The target was a DUF2285 domain-containing protein from Sphingobium sp. CAP-1, possibly just one domain of it. The site was a mostly helical surface, with nonpolar and acidic side chains side by side, bordered by loops that included the N-terminus.

The target sequence was: MIALDALAPHGYDVGDYDRRHLALYAAILDAADQGRPWREAAGDIMKLDVARDDAEACWQSHLDRARWIIGDGLGSAIAAFGVRPEGRHLTAD

The starting binder, a nanobody of 121 residues, was: QVQLQESGGGLVQPGGSLRLSCAASGRTFSNNPMSWFRQAPGKEREFVAVASAGSRYTFYADSVQGRFTVSRDDAKNTVYLQMNSLKPEDTAVYYCAIYDYSSSSSGYAYWGQGTQVTVSS

Structure prediction before any mutation:
Amino acid sequence: MIALDALAPHGYDVGDYDRRHLALYAAILDAADQGRPWREAAGDIMKLDVARDDAEACWQSHLDRARWIIGDGLGSAIAAFGVRPEGRHLTAD
Amino acid sequence: QVQLQESGGGLVQPGGSLRLSCAASGRTFSNNPMSWFRQAPGKEREFVAVASAGSRYTFYADSVQGRFTVSRDDAKNTVYLQMNSLKPEDTAVYYCAIYDYSSSSSGYAYWGQGTQVTVSS
Repeated sequence: MIALDALAPHGYDVGDYDRRHLALYAAILDAADQGRPWREAAGDIMKLDVARDDAEACWQSHLDRARWIIGDGLGSAIAAFGVRPEGRHLTAD
Repeated sequence: QVQLQESGGGLVQPGGSLRLSCAASGRTFSNNPMSWFRQAPGKEREFVAVASAGSRYTFYADSVQGRFTVSRDDAKNTVYLQMNSLKPEDTAVYYCAIYDYSSSSSGYAYWGQGTQVTVSS
């Protein structure tokens, strides 16, 4: 089982936590692009108890982290901004 | 019942290319992230690449970024790894794995047996 922290990391480098959760980040990004309500997506993808006070923060922090990672990908991701939404790349530490 | 079968490994010279395939059977996995890992002798298994449904999002280990491309054919329940500009340090057994949402705990639930890739002069 891959453990989730209550909040995703917010440092300027991709670390070990991020590298262990790249599949989760991919799924979160895909769900957000499809416009899924966060309660549905967080419950399905992250197995969060969405009734808890901290559930939305957990979801949002991981989504924010995933978005930051794809924006900080190699120059190919930046160069492809607006050109190739699929197949975006990330730099792992 | 679920089986993952990798293929496409082999011996190749530095600078060469290989294309790996991993066919899943027993269930459809079109909504699950599919990943490649590798393990060199004496080293821990390491992440290589992941593709979300329809290859909408892909992530790569830094060591393979720009050289490897992960893709999927969801109609065939299959994930691919195109490996270009191969280096001796890419020598490893390559495994496919599938991230499973269907259990009460998330994680890589299904693993293939692996295919050997050897990059040598």

Residues were numbered sequentially along each chain, not by an antibody scheme. Every structure and outcome here was computed, with effects on binding predicted from modelled interfaces rather than measured.

At the outset, the binder's CDR2 lay along the target helix running through Leu22, Ala26, Asp30 and Asp33, while CDR3 reached the target's Ile2, Ile45 and Lys47. A script chose the replacements, and each mutant was built on and compared with the best design so far, the incumbent.

The first mutant, p.Ser105Tyr in CDR3, ranked higher and became the incumbent. The serine had only grazed the target's Met1, and the tyrosine merely brushed Met1 and Lys47, which explained little. Farther away, the binder's Ser52 and the backbone of Ala53 gained hydrogen bonds to the target's Asp30, so the benefit may have been indirect.

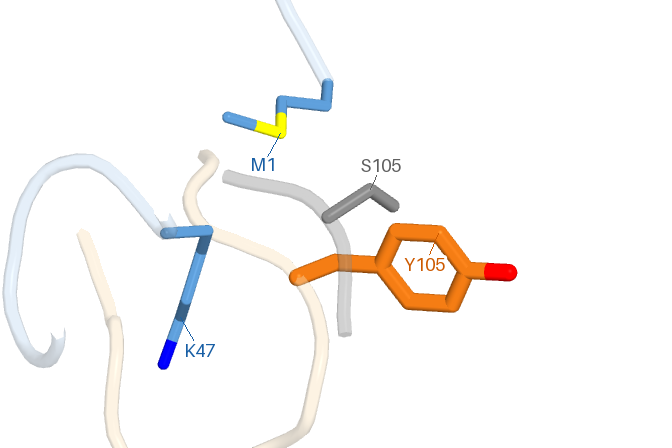
The p.Ser105Tyr replacement is shown with target Met1 and Lys47, the old side chain in gray, the new in orange and target residues in blue. Here and below, any dashes link polar atoms that lie close in one sampled model; the discussion ignores those that don't recur across predictions.

In CDR2, p.Tyr57Glu was computed to be strongly unfavorable. The tyrosine had rested against the target's Leu29, Asp33 and Ile70, and hydrogen-bonded to Asp33. With glutamate, the binder could not be placed reliably. Trading a ring for a negative charge plausibly suited neither the hydrophobic patch nor the acid beside it.

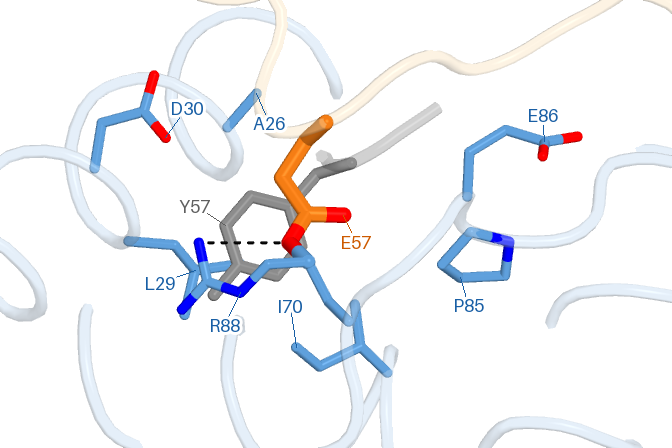
Position 57 in p.Tyr57Glu is drawn with target residues including Ala26, Leu29, Asp30 and Ile70.

The pair p.Tyr57Trp/p.Ser106Thr ranked far lower. Besides changing that ring, it altered a CDR3 serine that had hydrogen-bonded to the backbone of the target's Ile45. No trustworthy complex emerged, so the new contacts were unknown and neither replacement could be blamed alone.

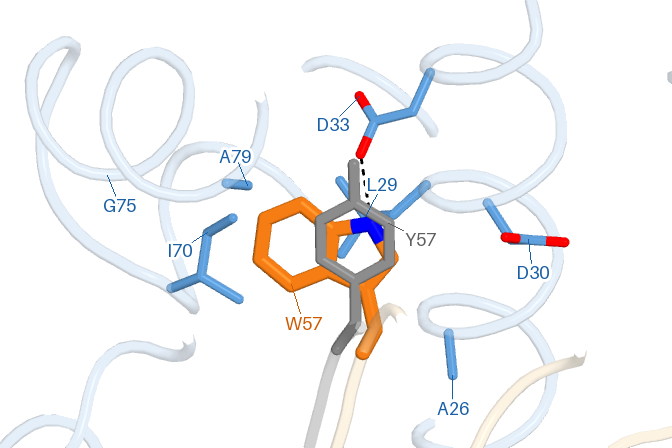
The p.Tyr57Trp replacement appears with target residues including Leu29, Asp30, Asp33 and Ile70.

With p.Tyr57Asn, the design fell far below the incumbent, and its placement was too uncertain to interpret. Asparagine could form hydrogen bonds without adding charge, but presumably lacked the surface to cover the target's Leu29 and Ile70 as tyrosine had.

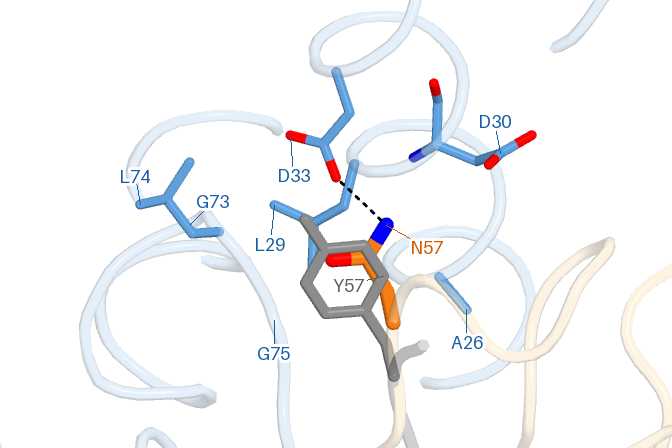
This view of p.Tyr57Asn includes target Ala26, Leu29, Asp30 and Asp33.

The CDR3 mutant p.Tyr101Asp/p.Ser106Asn was computed to be unfavorable. Tyr101 had lain against the target's Ala27, Asp44 and Ile45, with a backbone hydrogen bond to Lys47, whereas aspartate only skimmed Lys47. Asn106 lost the serine's bond to the target's Ile45, and the binder moved. Both positions gave up contacts, so either could have contributed.

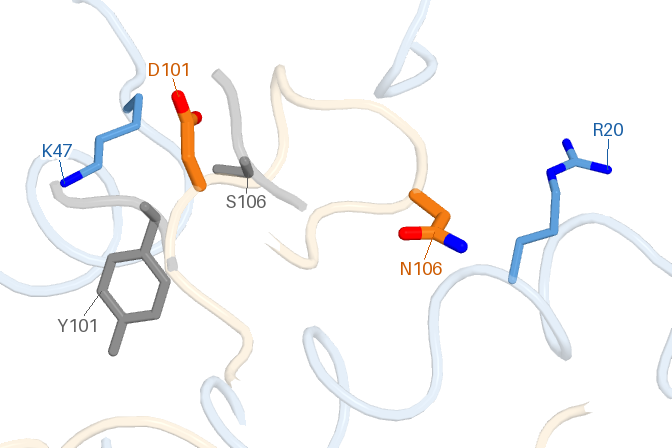
The p.Tyr101Asp/p.Ser106Asn mutant is shown with target Arg20 and Lys47, the old binder overlaid on the new pose.

Also in CDR3, p.Tyr99Phe ranked higher and was carried forward. Phenylalanine kept the tyrosine's contacts with the target's Ala23 and Leu24 and added Ile2, while the binder's Ser106 formed a backbone-to-backbone hydrogen bond with that isoleucine. Such nonpolar surroundings probably suited a ring with no hydroxyl to accommodate.

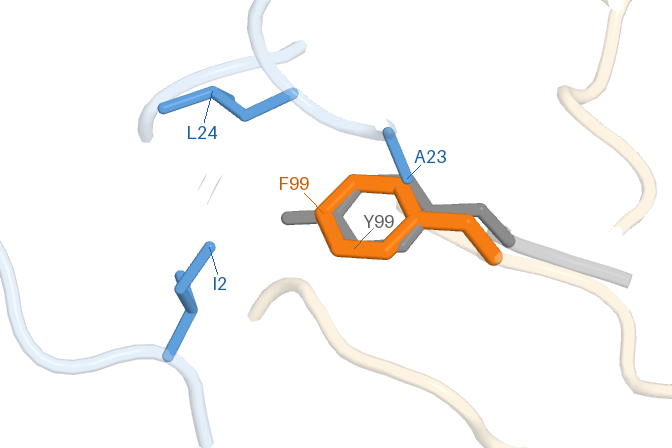
The p.Tyr99Phe replacement is drawn beside target Ile2, Ala23 and Leu24.

On its own, p.Tyr57Trp ranked lower than this new incumbent. Like tyrosine, tryptophan touched the target's Leu29, Asp30, Asp33 and Ile70 and hydrogen-bonded to Asp33. The contacts therefore did not explain the decline, although the larger ring may have fitted less comfortably.

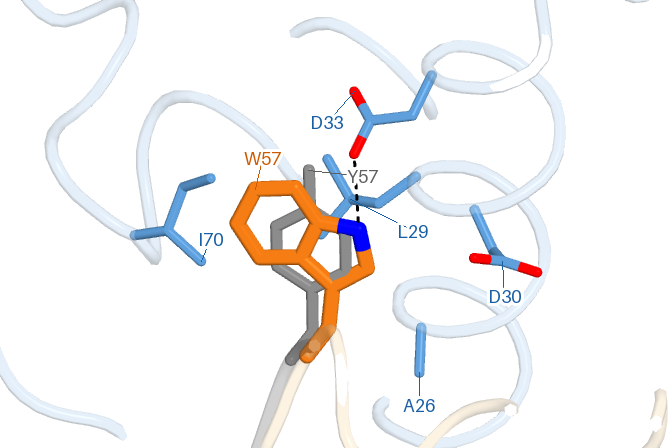
Target Ala26, Leu29, Asp30, Asp33 and Ile70 accompany p.Tyr57Trp.

The computed effect of p.Tyr101Ile/p.Tyr108Arg, both in CDR3, was highly unfavorable. Position 101 left the target's Asp44 and Lys47, kept Ile45, and met Ala27, Asp30, Ala31 and Arg36. Arg108 gave up the tyrosine's contact with the target's Ala23 and scarcely reached Lys47. As the binder resettled, its Pro33, Val50 and Ser52 lost contacts with the target's Ala23, Leu22 and Ala26, respectively, which the new contacts apparently did not offset.

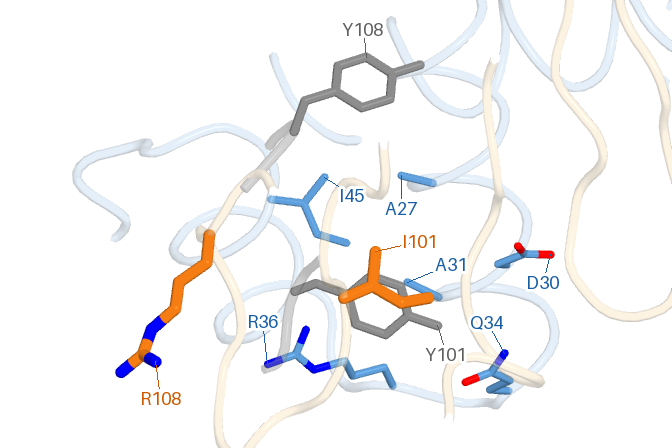
The p.Tyr101Ile/p.Tyr108Arg mutant appears with target Ala27, Asp30, Ala31, Gln34, Arg36 and Ile45, the old binder superposed on the new pose.

In CDR2, p.Arg56Gly ranked lower. Arginine had formed salt bridges with the target's Asp30 and Asp33, and glycine made no lasting contact. The binder's Ser55 picked up a hydrogen bond to Asp30, but that seemed a poor substitute for a positive charge facing these acids.

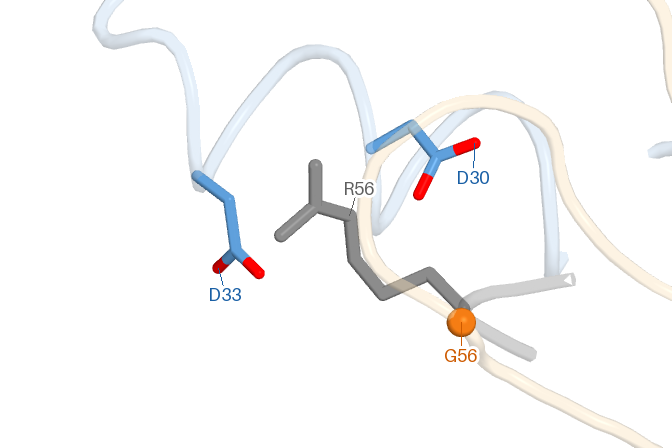
The p.Arg56Gly replacement is shown opposite target Asp30 and Asp33.

Tried on the current incumbent, p.Tyr57Asn was computed to be very unfavorable. Asparagine preserved the hydrogen bond to the target's Asp33 and touched Ala26 and Leu29, but did not reach Ile70. The binder changed position, and its Ser52 and Ala53 lost their bonds to the target's Asp30. Keeping the polar link to Asp33 was evidently not enough.

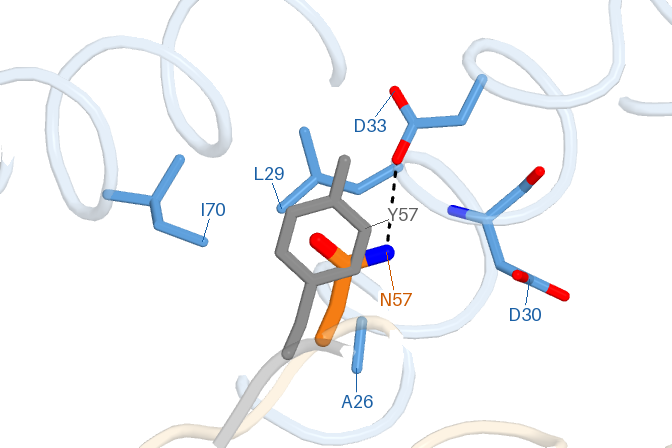
Here p.Tyr57Asn is drawn with target Ala26, Leu29, Asp30, Asp33 and Ile70.

A lower rank followed p.Tyr105Arg. Arginine touched the target's Met1, as tyrosine by then did, and added backbone-to-backbone hydrogen bonds with Met1 and Ile2. However, the binder's placement altered, and its Tyr101 and Ser103 lost their backbone bonds to the target's Lys47. The loop seemed to have gained one attachment at the expense of another.

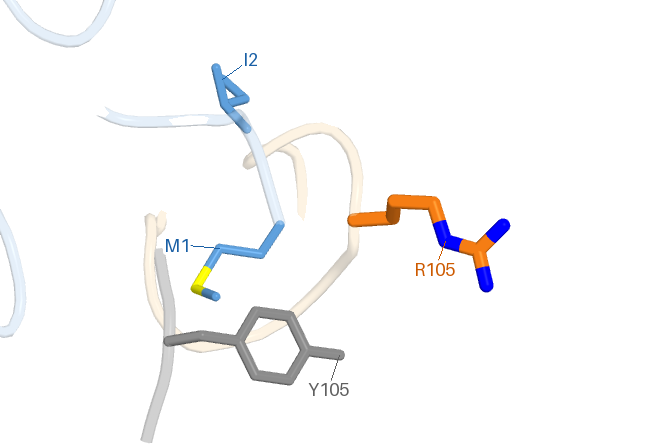
The p.Tyr105Arg replacement is shown with target Met1 and Ile2, the old binder laid over the new pose.

The mutant p.Gly54Ser/p.Tyr101Ser was computed to be favorable and took over as the incumbent. In CDR2, where glycine had made no persistent contact, Ser54 hydrogen-bonded to the target's Asp30 through both backbone and side chain. Ser101 gave up the tyrosine's contacts with the target's Asp44 and Lys47, instead lying against Ile2 and bonding to the backbones of Ile2 and Ile45.

The binder repositioned, and its Ser104 replaced Ser106 as a backbone partner of the target's Ile2. Small polar residues may have allowed close hydrogen bonding in both loops, but neither replacement was tested alone.

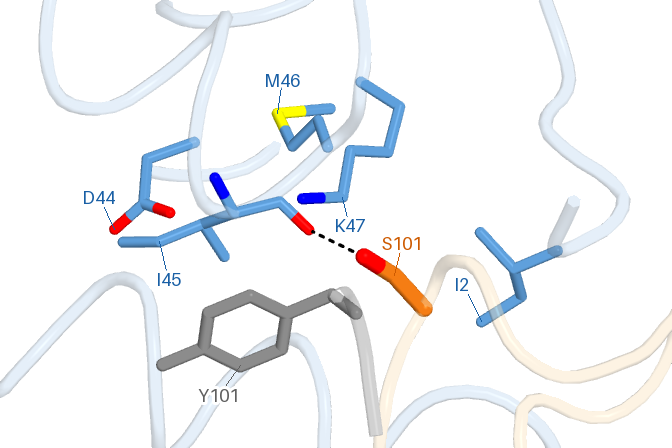
The p.Tyr101Ser replacement appears with target Ile2, Asp44, Ile45, Met46 and Lys47, the old binder overlaid on the new pose.

Next, p.Ser102Asp/p.Gly107Tyr in CDR3 ranked lower. Ser102 had rested against the target's Lys47, but aspartate hardly met it despite the opposite charge. Tyr107 contacted the target's Ile2 and His21, where glycine had only grazed Ile2. Meanwhile the binder's Phe99 lost Ile2, and its Pro33 and Tyr57 lost the target's Ala23 and Ala26, suggesting that the pair disturbed the existing fit.

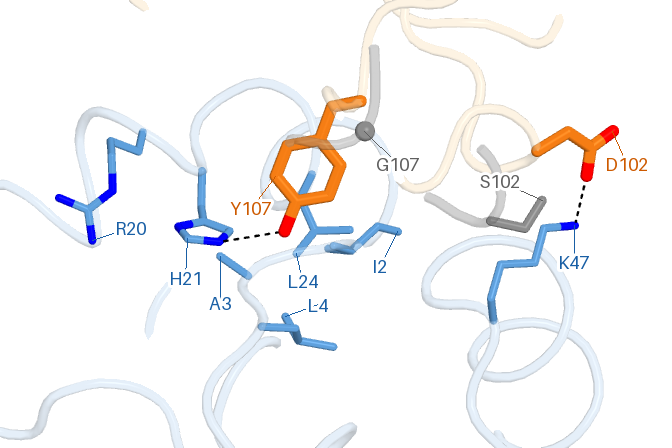
The p.Ser102Asp/p.Gly107Tyr mutant is drawn with target residues including Ile2, His21, Leu24 and Lys47.

For p.Val50Met in CDR2, the computed outcome was severely unfavorable. Methionine retained valine's contacts with the target's Leu22 and Ala23 and extended to Ala26. The binder was displaced, with its Tyr57 and Phe59 losing Ala26 and its Pro33 losing the target's Ala27. The longer side chain probably crowded a close fit against the helix.

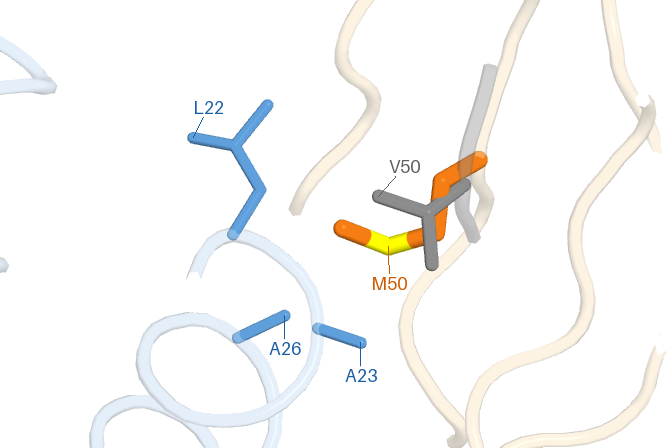
The p.Val50Met replacement is shown with target Leu22, Ala23 and Ala26.

The combination p.Arg56His/p.Phe99Trp ranked below the incumbent. Histidine, shorter and usually neutral, lost arginine's salt bridge to the target's Asp33 and made only glancing contact. Tryptophan kept the target's Ala23 and Leu24 but exchanged Ile2 for Ala27 and Ile45. In the rearranged complex, the binder's Ser101 also left Ile2 for the target's Asp44 and Lys47. Lost charge, added bulk or both could have been responsible.

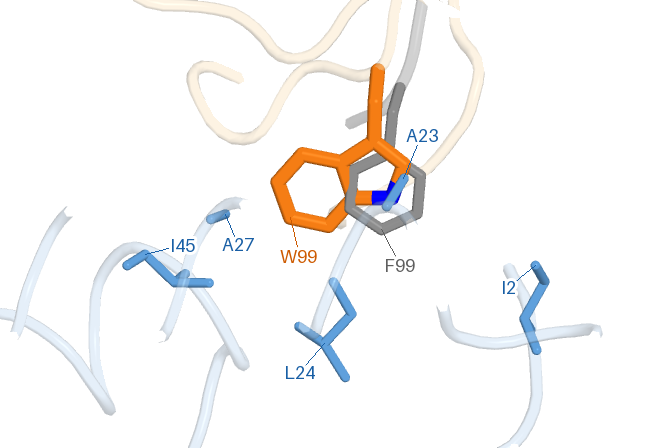
The p.Phe99Trp replacement appears among target Ile2, Ala23, Leu24, Ala27 and Ile45.

With p.Tyr57Phe, the ranking was essentially unchanged, and tyrosine was retained. Phenylalanine lost the hydrogen bond to the target's Asp33 and the contact with Ala26, yet still covered Leu29, Asp30, Asp33 and Ile70. Together with the other variants here, this implied that the ring's size and shape mattered more than its hydroxyl.

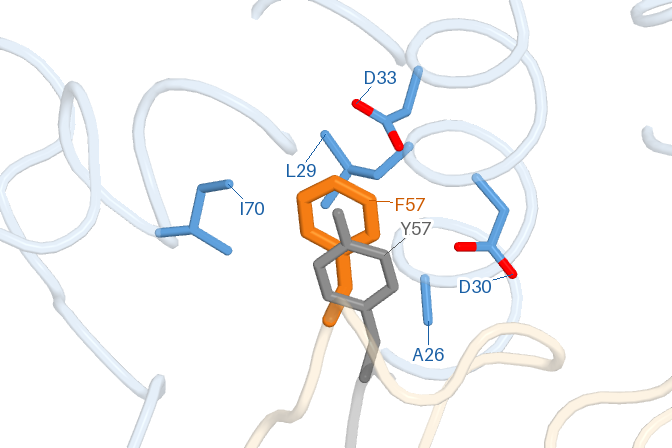
Position 57 in p.Tyr57Phe is drawn with target Ala26, Leu29, Asp30, Asp33 and Ile70.

In CDR3, p.Tyr108Ser was computed to be unfavorable. Tyrosine had only brushed the target's Ala23, and serine made no stable contact, so direct interactions explained little. The binder shifted and its Tyr57 lost the target's Ala26, so the ring at 108 may have helped indirectly by supporting the loop.

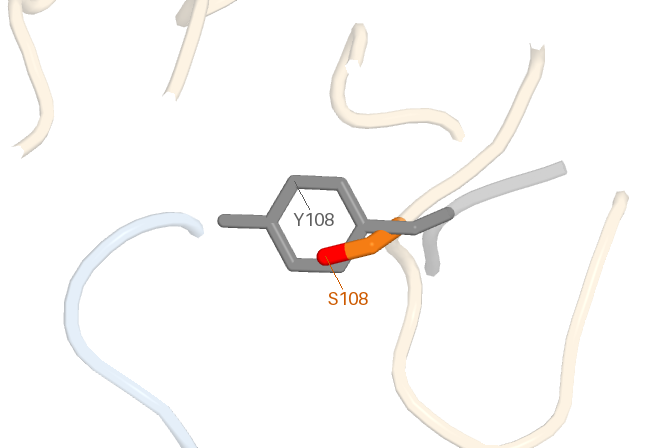
The p.Tyr108Ser replacement is shown, with no target residue near enough to draw.

The mutant p.Tyr105Phe ranked about level with the incumbent, which stayed in place. Phenylalanine no longer lay against the target's Ala3 as tyrosine had, but the backbone-to-backbone hydrogen bond with Ala3 survived. The hydroxyl appeared dispensable here too.

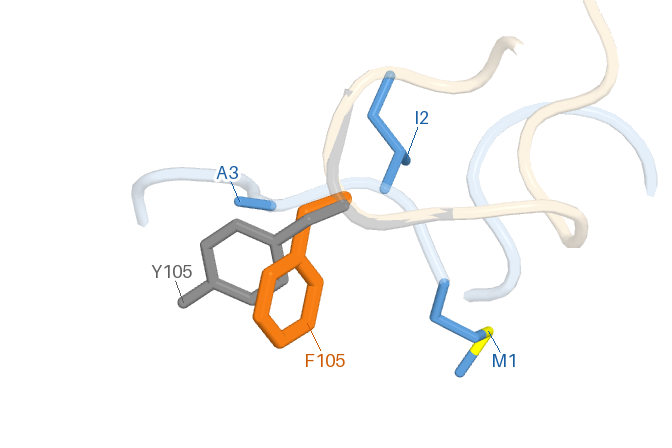
The p.Tyr105Phe replacement is drawn beside target Met1, Ile2 and Ala3.

The best design overall was thus p.Gly54Ser/p.Tyr99Phe/p.Tyr101Ser/p.Tyr105 in its four altered positions, the last coming from p.Ser105Tyr. It ranked far higher than the start, and its interface was predicted with confidence.

Its sequence was: QVQLQESGGGLVQPGGSLRLSCAASGRTFSNNPMSWFRQAPGKEREFVAVASASSRYTFYADSVQGRFTVSRDDAKNTVYLQMNSLKPEDTAVYYCAIFDSSSSYSGYAYWGQGTQVTVSS

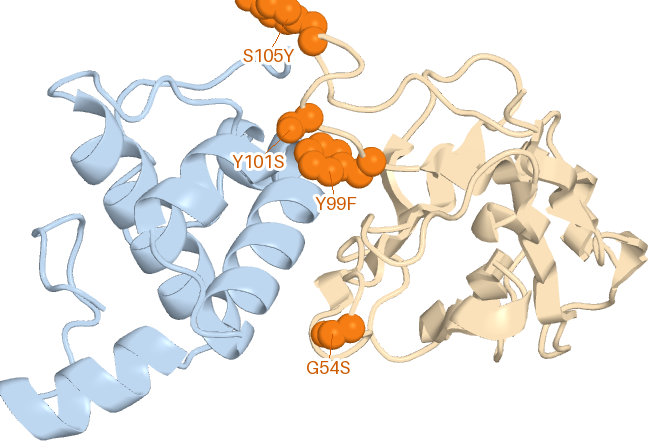
The whole final complex is shown, with the target in pale blue, the binder in pale orange and side chains differing from the start as orange spheres.

So what did this target want? Along its helix, the predictions favored closely fitted nonpolar side chains. The binder's Val50 met the target's Leu22 and Ala23, and tyrosine or phenylalanine at 57 covered Leu29 and Ile70. The binder's Pro33, framework Phe47 and Phe59 completed this surface, although they were never varied.

At the target's Asp30 and Asp33, the predictions favored hydrogen-bond donors and positive charge, supplied by the binder's Ser52, Ala53 backbone, Ser54 and Arg56. In CDR3, they favored phenylalanine at 99 against the target's Ile2, Ala23 and Leu24, tyrosine or phenylalanine at 105, and tyrosine at 108. The binder's Ser101, Ser104 and Tyr105 made backbone bonds to the target's N-terminal segment, though the serines at 54 and 101 were supported only as a pair.

The changes to avoid, by these predictions, were methionine at binder position 50, glutamate, asparagine or tryptophan at 57, loss of the arginine at 56, arginine at 105 and serine at 108. New contacts were generally not favored when they came at the cost of the fit against the helix.